Tuning a minibinder against shikimate kinase

The surface this binder covers on shikimate kinase from Ancrocorticia populi is a patchwork of loops and helices. It offers exposed backbone and charged side chains alongside nonpolar ones. The binder is a helical protein of 70 residues.

Target sequence: MIILVGPPGSLAPEVAAELSQLTGQEFADAQVAIDRLVGGTGPDSYTEERARSVEHDVAFAVLSELTPDENRILALGSGCLGNSREDADFADVRTLLARLNEAGASVVHLTASLKALSHRNGLDGPRLAAVTSPRRIFFTQMTARAPLYEQASSITIDTSDRTPSDVAEEVLGRVS

Starting binder sequence: PSDLELDLRSLLRFLEINVPPLAREAAEAIREIERAGVEADIEELEERYPGLPPFVFEAFREIVEAAREE

Predicted starting complex, target first:
């Protein structure tokens, strides 16, 4: 069992797909289900509260169905552990993930440099780096979430300037 | 493409990755801003695109204002 965690642009879905190809194991990307459910309840009915509720419910359901010795690969959504250590609404998800890790599931934190995350997330336009709203929101959120990824994982791998294939090979070497 | 267009494309990419459910509506609003250029009326767009959260219009305004100052 391999569970990938990390911020948007850490390449978790791409690395999960490469791991699936290398191992023949099935993979899932929890963010695909989250995005579909948030977008699928009537046209343009997005709210932050609803998106957060869907993130929680999908993460809890997906992790509750796992056993630690299953041969599966999961990319967990970047918001599935909550927005900070004080985020009590996601404490049950974090506890469930910790129990899976203690029972032998490999939780891998994929990280990247600020420059790589900026580029991969569309935060490097000519003036967009100086335009504060999307950049401030992204980095405030990532700063608050970083301890959650670190606390959940026993393995951290930097994806800066690397291909998903190279990262997937390192994941296999570390978890085997 | 102009700096305005490149900034708007970057914002759309940000939304596609970080808040995908907003991406379609944001792309429609962005195409209108691209057509109007520095003359875009962001307050009027906010009235027509109530599904987009305030931070998106704040970003639109910042991008258009930066383009006007050049």
């Amino acid at each position: 069992m391999i569970i990938l965690v990390g911020p948007p642009g850490s390449l978790a879905p791409e690395v999960a797909a490469e791991l699936s190809q290398l191992t023949g194991q099935e993979f899932a990307d929890a963010q695909v289900a989250i995005d579909r459910l948030v977008g699928g309840t009537g046209p343009d009915s997005y709210t932050e509260e609803r998106a957060r509720s869907v993130e929680h419910d999908v993460a809890f359901a997906v992790l509750s169905e796992l056993t630690p010795d299953e041969n599966r690969i999961l990319a967990l959504g970047s918001g599935c552990l909550g927005n900070s250590r004080e985020d009590a609404d996601f404490a049950d998800v974090r506890t469930l993930l910790a129990r899976l890790n203690e029972a032998g599931a490999s939780v891998v934190h994929l990280t990247a440099s600020l420059k790589a995350l900026s580029h991969r997330n569309g935060l490097d336009g000519p003036r967009l780096a100086a335009v504060t709203s999307p950049r401030r929101i992204f980095f405030t959120q990532m700063t608050a979430r970083a301890p959650l990824y670190e606390q959940a994982s026993s393995i951290t791998i930097d994806t800066s300037d690397r291909t998903p294939s190279d990262v997937a090979e390192e994941v296999l070497g570390r978890v085997s | 493409p102009s700096d305005l267009e490149l900034d708007l494309r970057s914002l759309l990419r940000f939304l596609e990755i970080n808040v995908p459910p907003l991406a379609r509506e944001a792309a429609e609003a962005i195409r209108e801003i691209e057509r109007a250029g520095v003359e875009a009326d962001i307050e009027e767009l906010e009235e027509r695109y109530p599904g987009l959260p305030p931070f998106v219009f704040e970003a639109f305004r910042e991008i258009v204002e930066a383009a006007r100052e050049e």

At the start, the binder's first and fourth helices lie along the target stretch from N121 to F138, while the beginning of its second helix and the preceding loop reach target D35, V38, G39 and Y46. Each candidate mutates the current lead and is compared with it. All structures and outcomes here come from computer prediction and have not been tested experimentally.

If the binder is given D to Q at position 7 and F to L at position 55, it will likely bind the target far worse. In the first helix, D7 forms a salt bridge with target R127 and hydrogen bonds to the backbone of R127 and L128. In the fourth, F55 rests on target I137. The candidate has no reliable placement, and either the lost charge or the lost ring could be responsible.

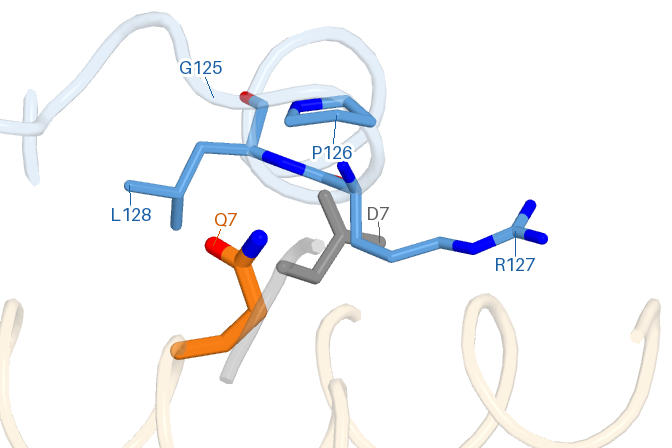
D to Q at position 7 near target G125, P126, R127 and L128, with the old side chain gray, the new one orange and target residues blue. Throughout, dashed lines are the polar contacts of just the one model drawn; the text follows the consensus of the predictions, so the two can differ.

If we introduce A to K at position 66, the model shows much looser binding. A66, in the fourth helix, sits against target R127, and with lysine there the binder finds no dependable position. A long, positive side chain probably crowds and repels the arginine.

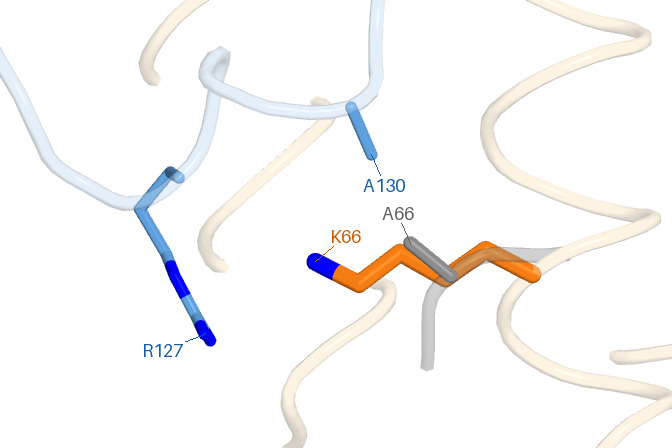
A to K at position 66, with target R127 and A130.

E to Q at position 62 has essentially no effect on predicted binding. From the fourth helix, E62 touches target V131 and hydrogen bonds to the T132 backbone and the side chains of T132 and S133. Glutamine bonds to the backbone of both instead, suggesting that hydrogen bonding matters more here than charge. The lead keeps its glutamate.

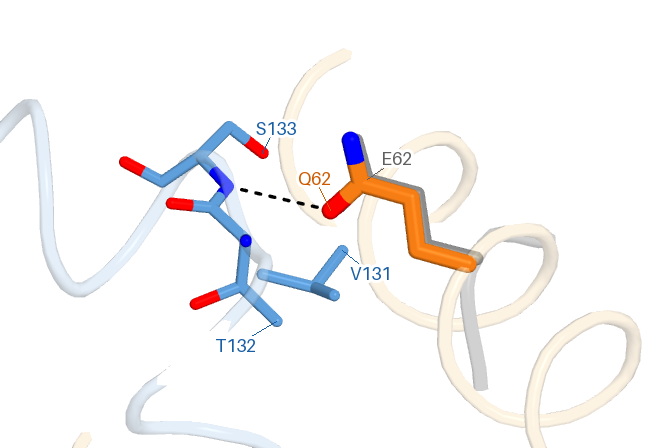
E to Q at position 62, with target V131, T132 and S133.

Should R to E at position 31 and E to R at position 70 be made, recognition of the target is expected to deteriorate sharply. R31, in the second helix, has no lasting target contact, while the terminal E70 forms a salt bridge with target R127. The model cannot place this candidate with confidence. Repulsion between arginines is plausible, though position 31 may also contribute.

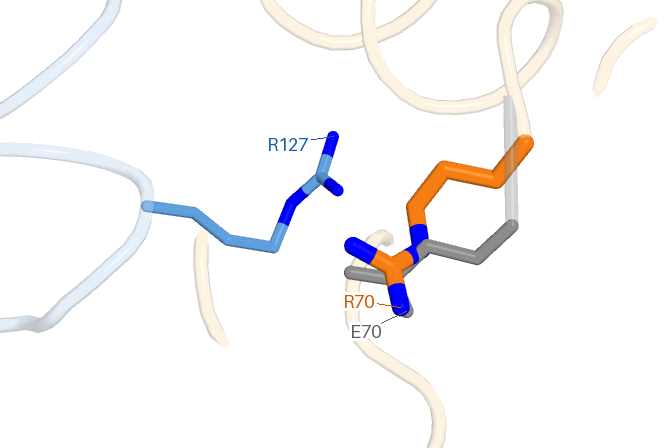
E to R at position 70, with target R127.

Of the current lead and a candidate with A to V at position 59 and A to S at position 66, the better predicted binder is the lead. These fourth-helix alanines touch target P134 and R127, respectively, and the candidate has no trustworthy pose. Valine and serine both favor helices less than alanine does, which may be part of the cost.

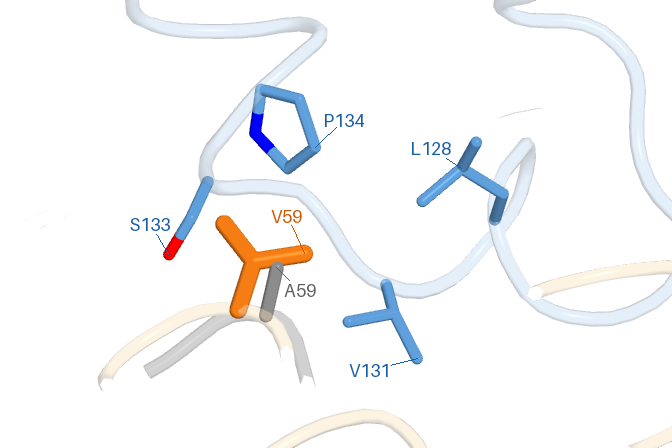
A to V at position 59, with target L128, V131, S133 and P134.

With A to W at position 59 and E to P at position 70, the binder will likely bind far better. Where alanine reaches only target P134, tryptophan covers both P134 and I137, a nonpolar patch suited to a broad ring. P70 gives up the salt bridge and only grazes target R127. Elsewhere, binder F55 moves from target I137 to Y46 and binder F14 leaves target P134. Binder D7 loses its salt bridge but gains contact with target G125 and L128. The tryptophan is a tempting explanation, although the two mutations are not separated. Both enter the current lead.

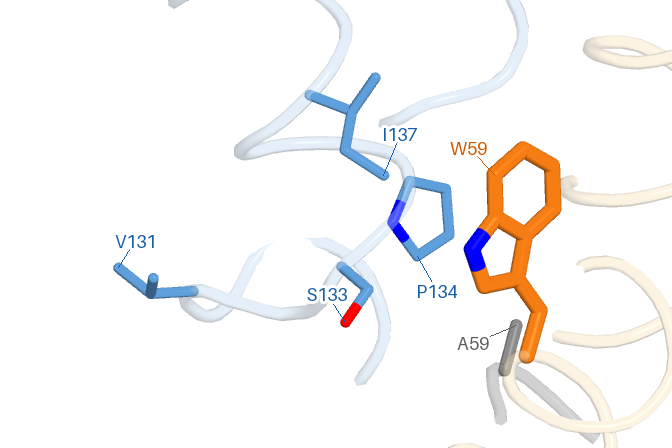
A to W at position 59, with target V131, S133, P134 and I137.

If we introduce E to M at position 62 and E to Q at position 69, we can expect much looser binding. Methionine touches target V131 and S133 but cannot reproduce the glutamate's hydrogen bonds to S133, and binder W59 loses target I137. Position 69, in the tail, keeps its backbone hydrogen bond to target R127, so suspicion falls mainly on position 62.

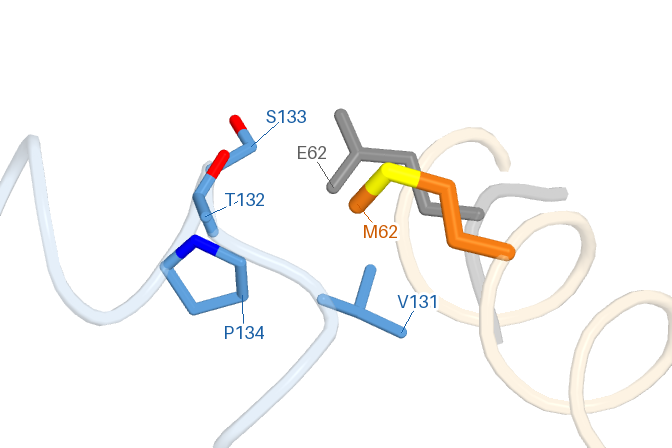
E to M at position 62, with target V131, T132, S133 and P134.

Together, P to E at position 50 and I to Q at position 63 greatly weaken predicted binding. Position 50, in a loop, only skims the target, at S45 before and D44 after. I63, in the fourth helix, lies against target L128, whereas glutamine merely brushes R127. Binder D7 regains its salt bridge but also leaves target L128, and binder N18 loses target P8 and F138. Giving up nonpolar contact with the leucine is a likely cost, though the new charge near target D44 could matter too.

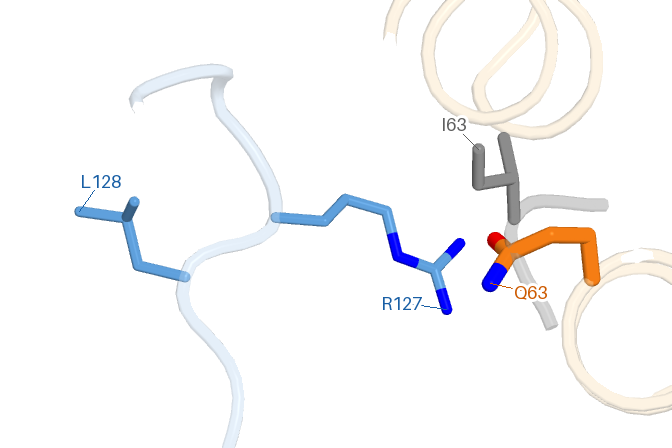
I to Q at position 63, with target R127 and L128.

Should L to M at position 22 be made, recognition is predicted to deteriorate. Either side chain reaches from the second helix to target Y46, so the contacts do not explain the loss. The branched, less flexible leucine may simply fit the ring better.

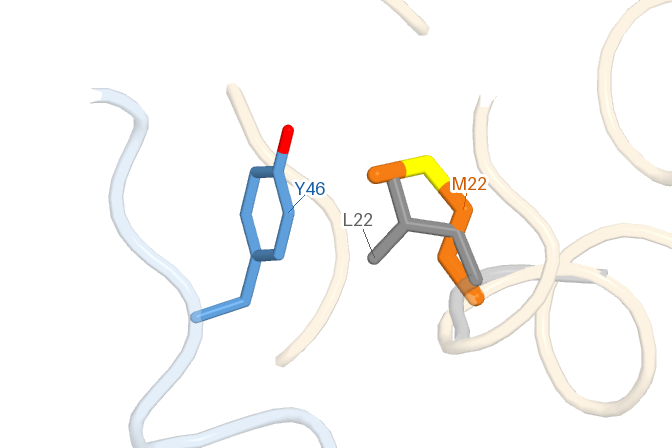
L to M at position 22, with target Y46.

Between the current lead and a candidate with R to V at position 13, the better predicted binder is the candidate. Both residues touch target G122 from the first helix, and the only other difference is that binder D7 leaves target G125. The contacts offer no clear reason, though a compact, uncharged side chain may settle more easily against a glycine loop. V13 joins the lead.

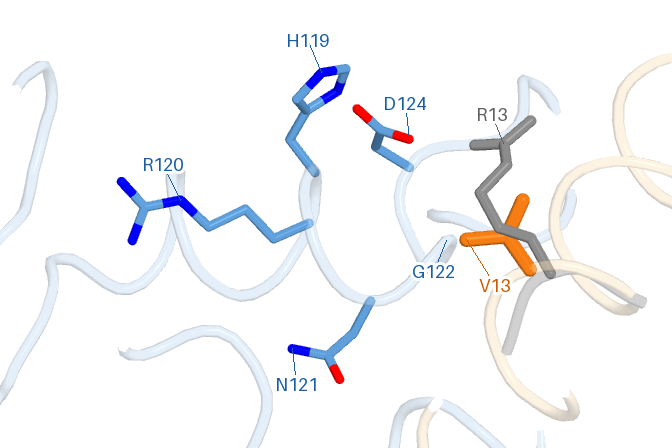
R to V at position 13, with target H119, R120, N121, G122 and D124.

If the binder is given D to E at position 3 and D to N at position 7, it will likely bind far worse. E3 keeps the first helix's salt bridge to target R127 but leaves P126. N7 also leaves target P126 and, of the aspartate's backbone partners, bonds to R127 but no longer L128. Binder S10 and L11 lose contact with target G122 and P134, and binder A66 loses its hydrogen bond to target R127. A carboxylate seems better suited than an amide to gripping this backbone, though position 3 may share the blame.

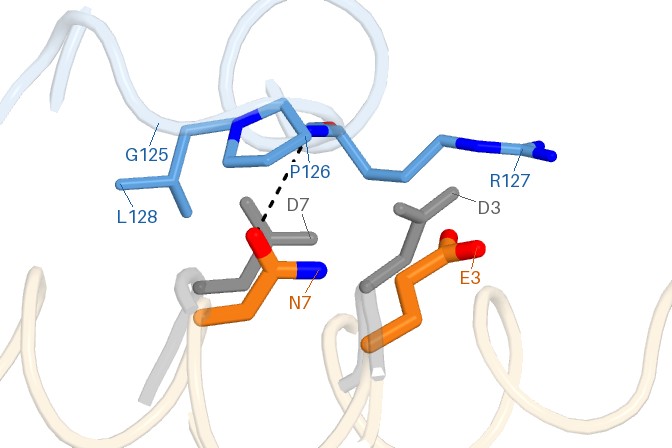
D to N at position 7 and D to E at position 3, with target G125, P126, R127 and L128.

If we introduce V to L at position 19 and P to Y at position 20, the prediction is tighter binding. The partners stay the same: loop position 19 meets target Y46, and position 20, opening the second helix, meets target D35. The larger side chains may cover them more fully, but neither can be credited alone. The lead takes both.

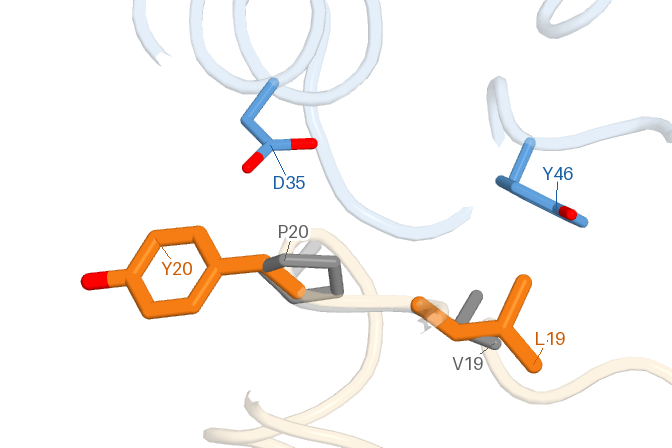
P to Y at position 20 and V to L at position 19, with target D35 and Y46.

E to S at position 69 leaves predicted binding about the same. This tail residue hydrogen bonds to target R127 through its own backbone, which serine does equally well. The lead is unchanged.

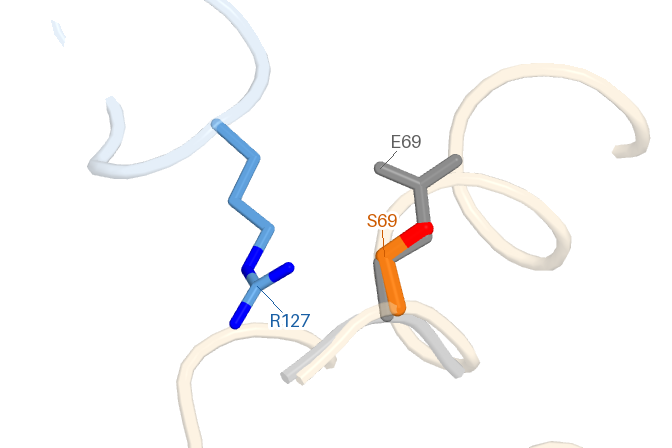
E to S at position 69, with target R127.

Should E to R at position 69 be made, recognition is expected to continue much as before. The backbone bond to target R127 survives even a charge reversal, so the side chain appears to matter little. E69 stays.

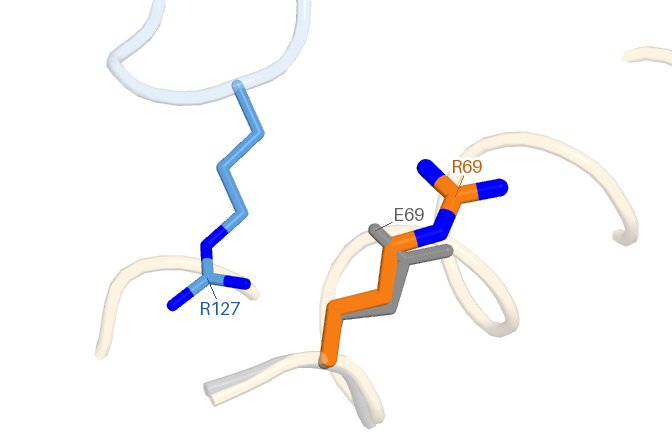
E to R at position 69, with target R127.

Of the current lead and a candidate with W to P at position 59, the lead is by far the better predicted binder. The mutation removes the ring covering target P134 and I137, and no credible pose remains. Proline also tends to break a helix, so this probably reflects more than lost contact.

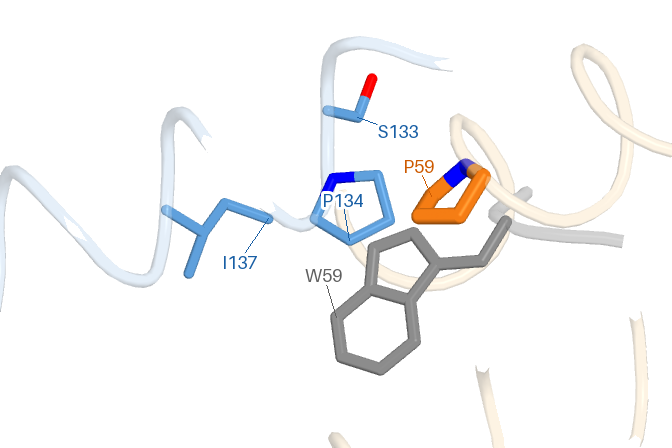
W to P at position 59, with target S133, P134 and I137.

Given S to A at position 10 and A to R at position 67, the binder will likely bind far worse. S10, in the first helix, lies against target G122, and A67, in the fourth, is just within reach of target R127. The candidate cannot be placed reliably. Positive bulk beside R127 may be the trouble, although the serine's lost hydroxyl cannot be ruled out.

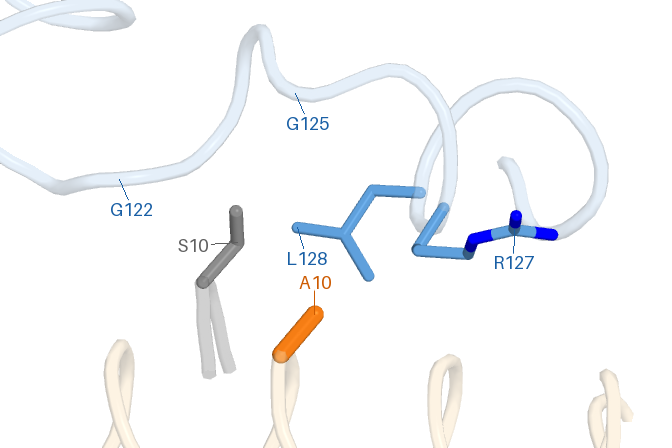
S to A at position 10, with target G122, G125, R127 and L128.

If we introduce L to A at position 6, modelled binding holds steady. Alanine still touches target P126 from the first helix, so the rest of the leucine seems to add little. The lead retains L6.

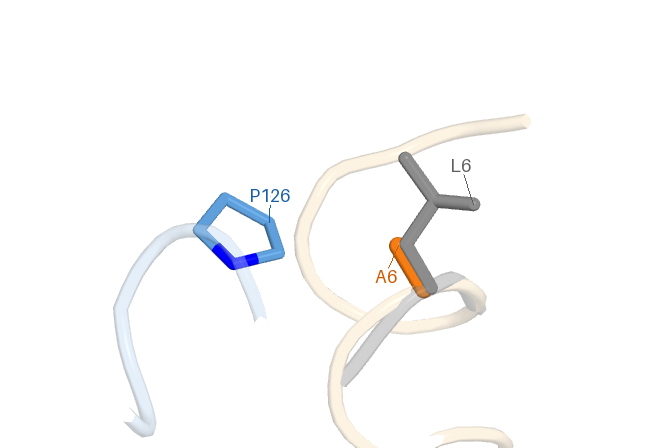
L to A at position 6, with target P126.

P to K at position 21 greatly weakens predicted binding. Near the start of the second helix, proline nestles against target D35 and V38. Lysine abandons both for G39, touching it and bonding to its backbone. That bond apparently cannot make up for proline's close fit and rigidity.

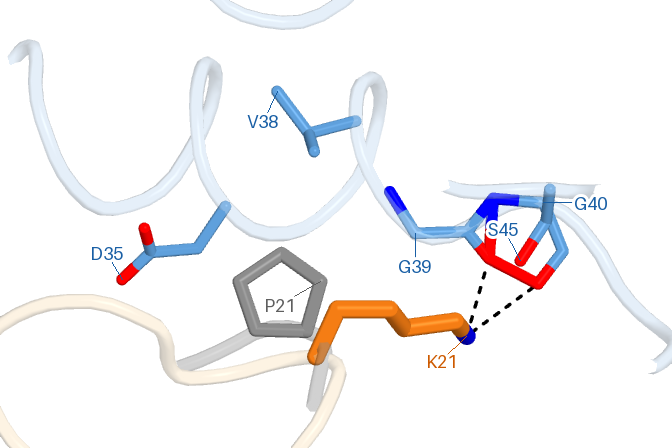
P to K at position 21, with target D35, V38, G39, G40 and S45.

The best design overall carries V13, L19, Y20, W59 and P70. It is predicted to bind far better than the start, with a confidently modelled interface.

Final binder sequence: PSDLELDLRSLLVFLEINLYPLAREAAEAIREIERAGVEADIEELEERYPGLPPFVFEWFREIVEAAREP

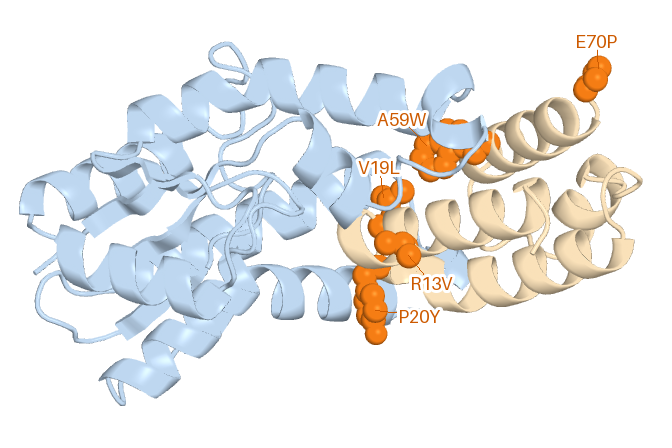
The whole final complex, with the target pale blue, the binder pale orange and side chains that differ from the start as orange spheres.

Against this target, the predictions favor aspartates at binder positions 3 and 7 to hold the target's P126 to L128 loop, and a hydrogen-bonding glutamate or glutamine at 62 beside target T132 and S133. Nonpolar surfaces call for tryptophan at 59 over target P134 and I137, isoleucine at 63 against L128, and leucines at 19 and 22 with F55 around Y46. Binder Y20 and P21 cover target D35 and V38, and a compact valine at 13 suits target G122. Binder F14 and N18 engage target N121 but are never varied. Positions 6 and 69 tolerate the changes tried.

The predictions argue against lysine at 21 or 66, methionine at 22 and proline at 59. With less certainty, because these mutations come in pairs, they also discourage an amide at 7, methionine at 62, glutamine at 63, and arginine at 67 or 70 beside target R127.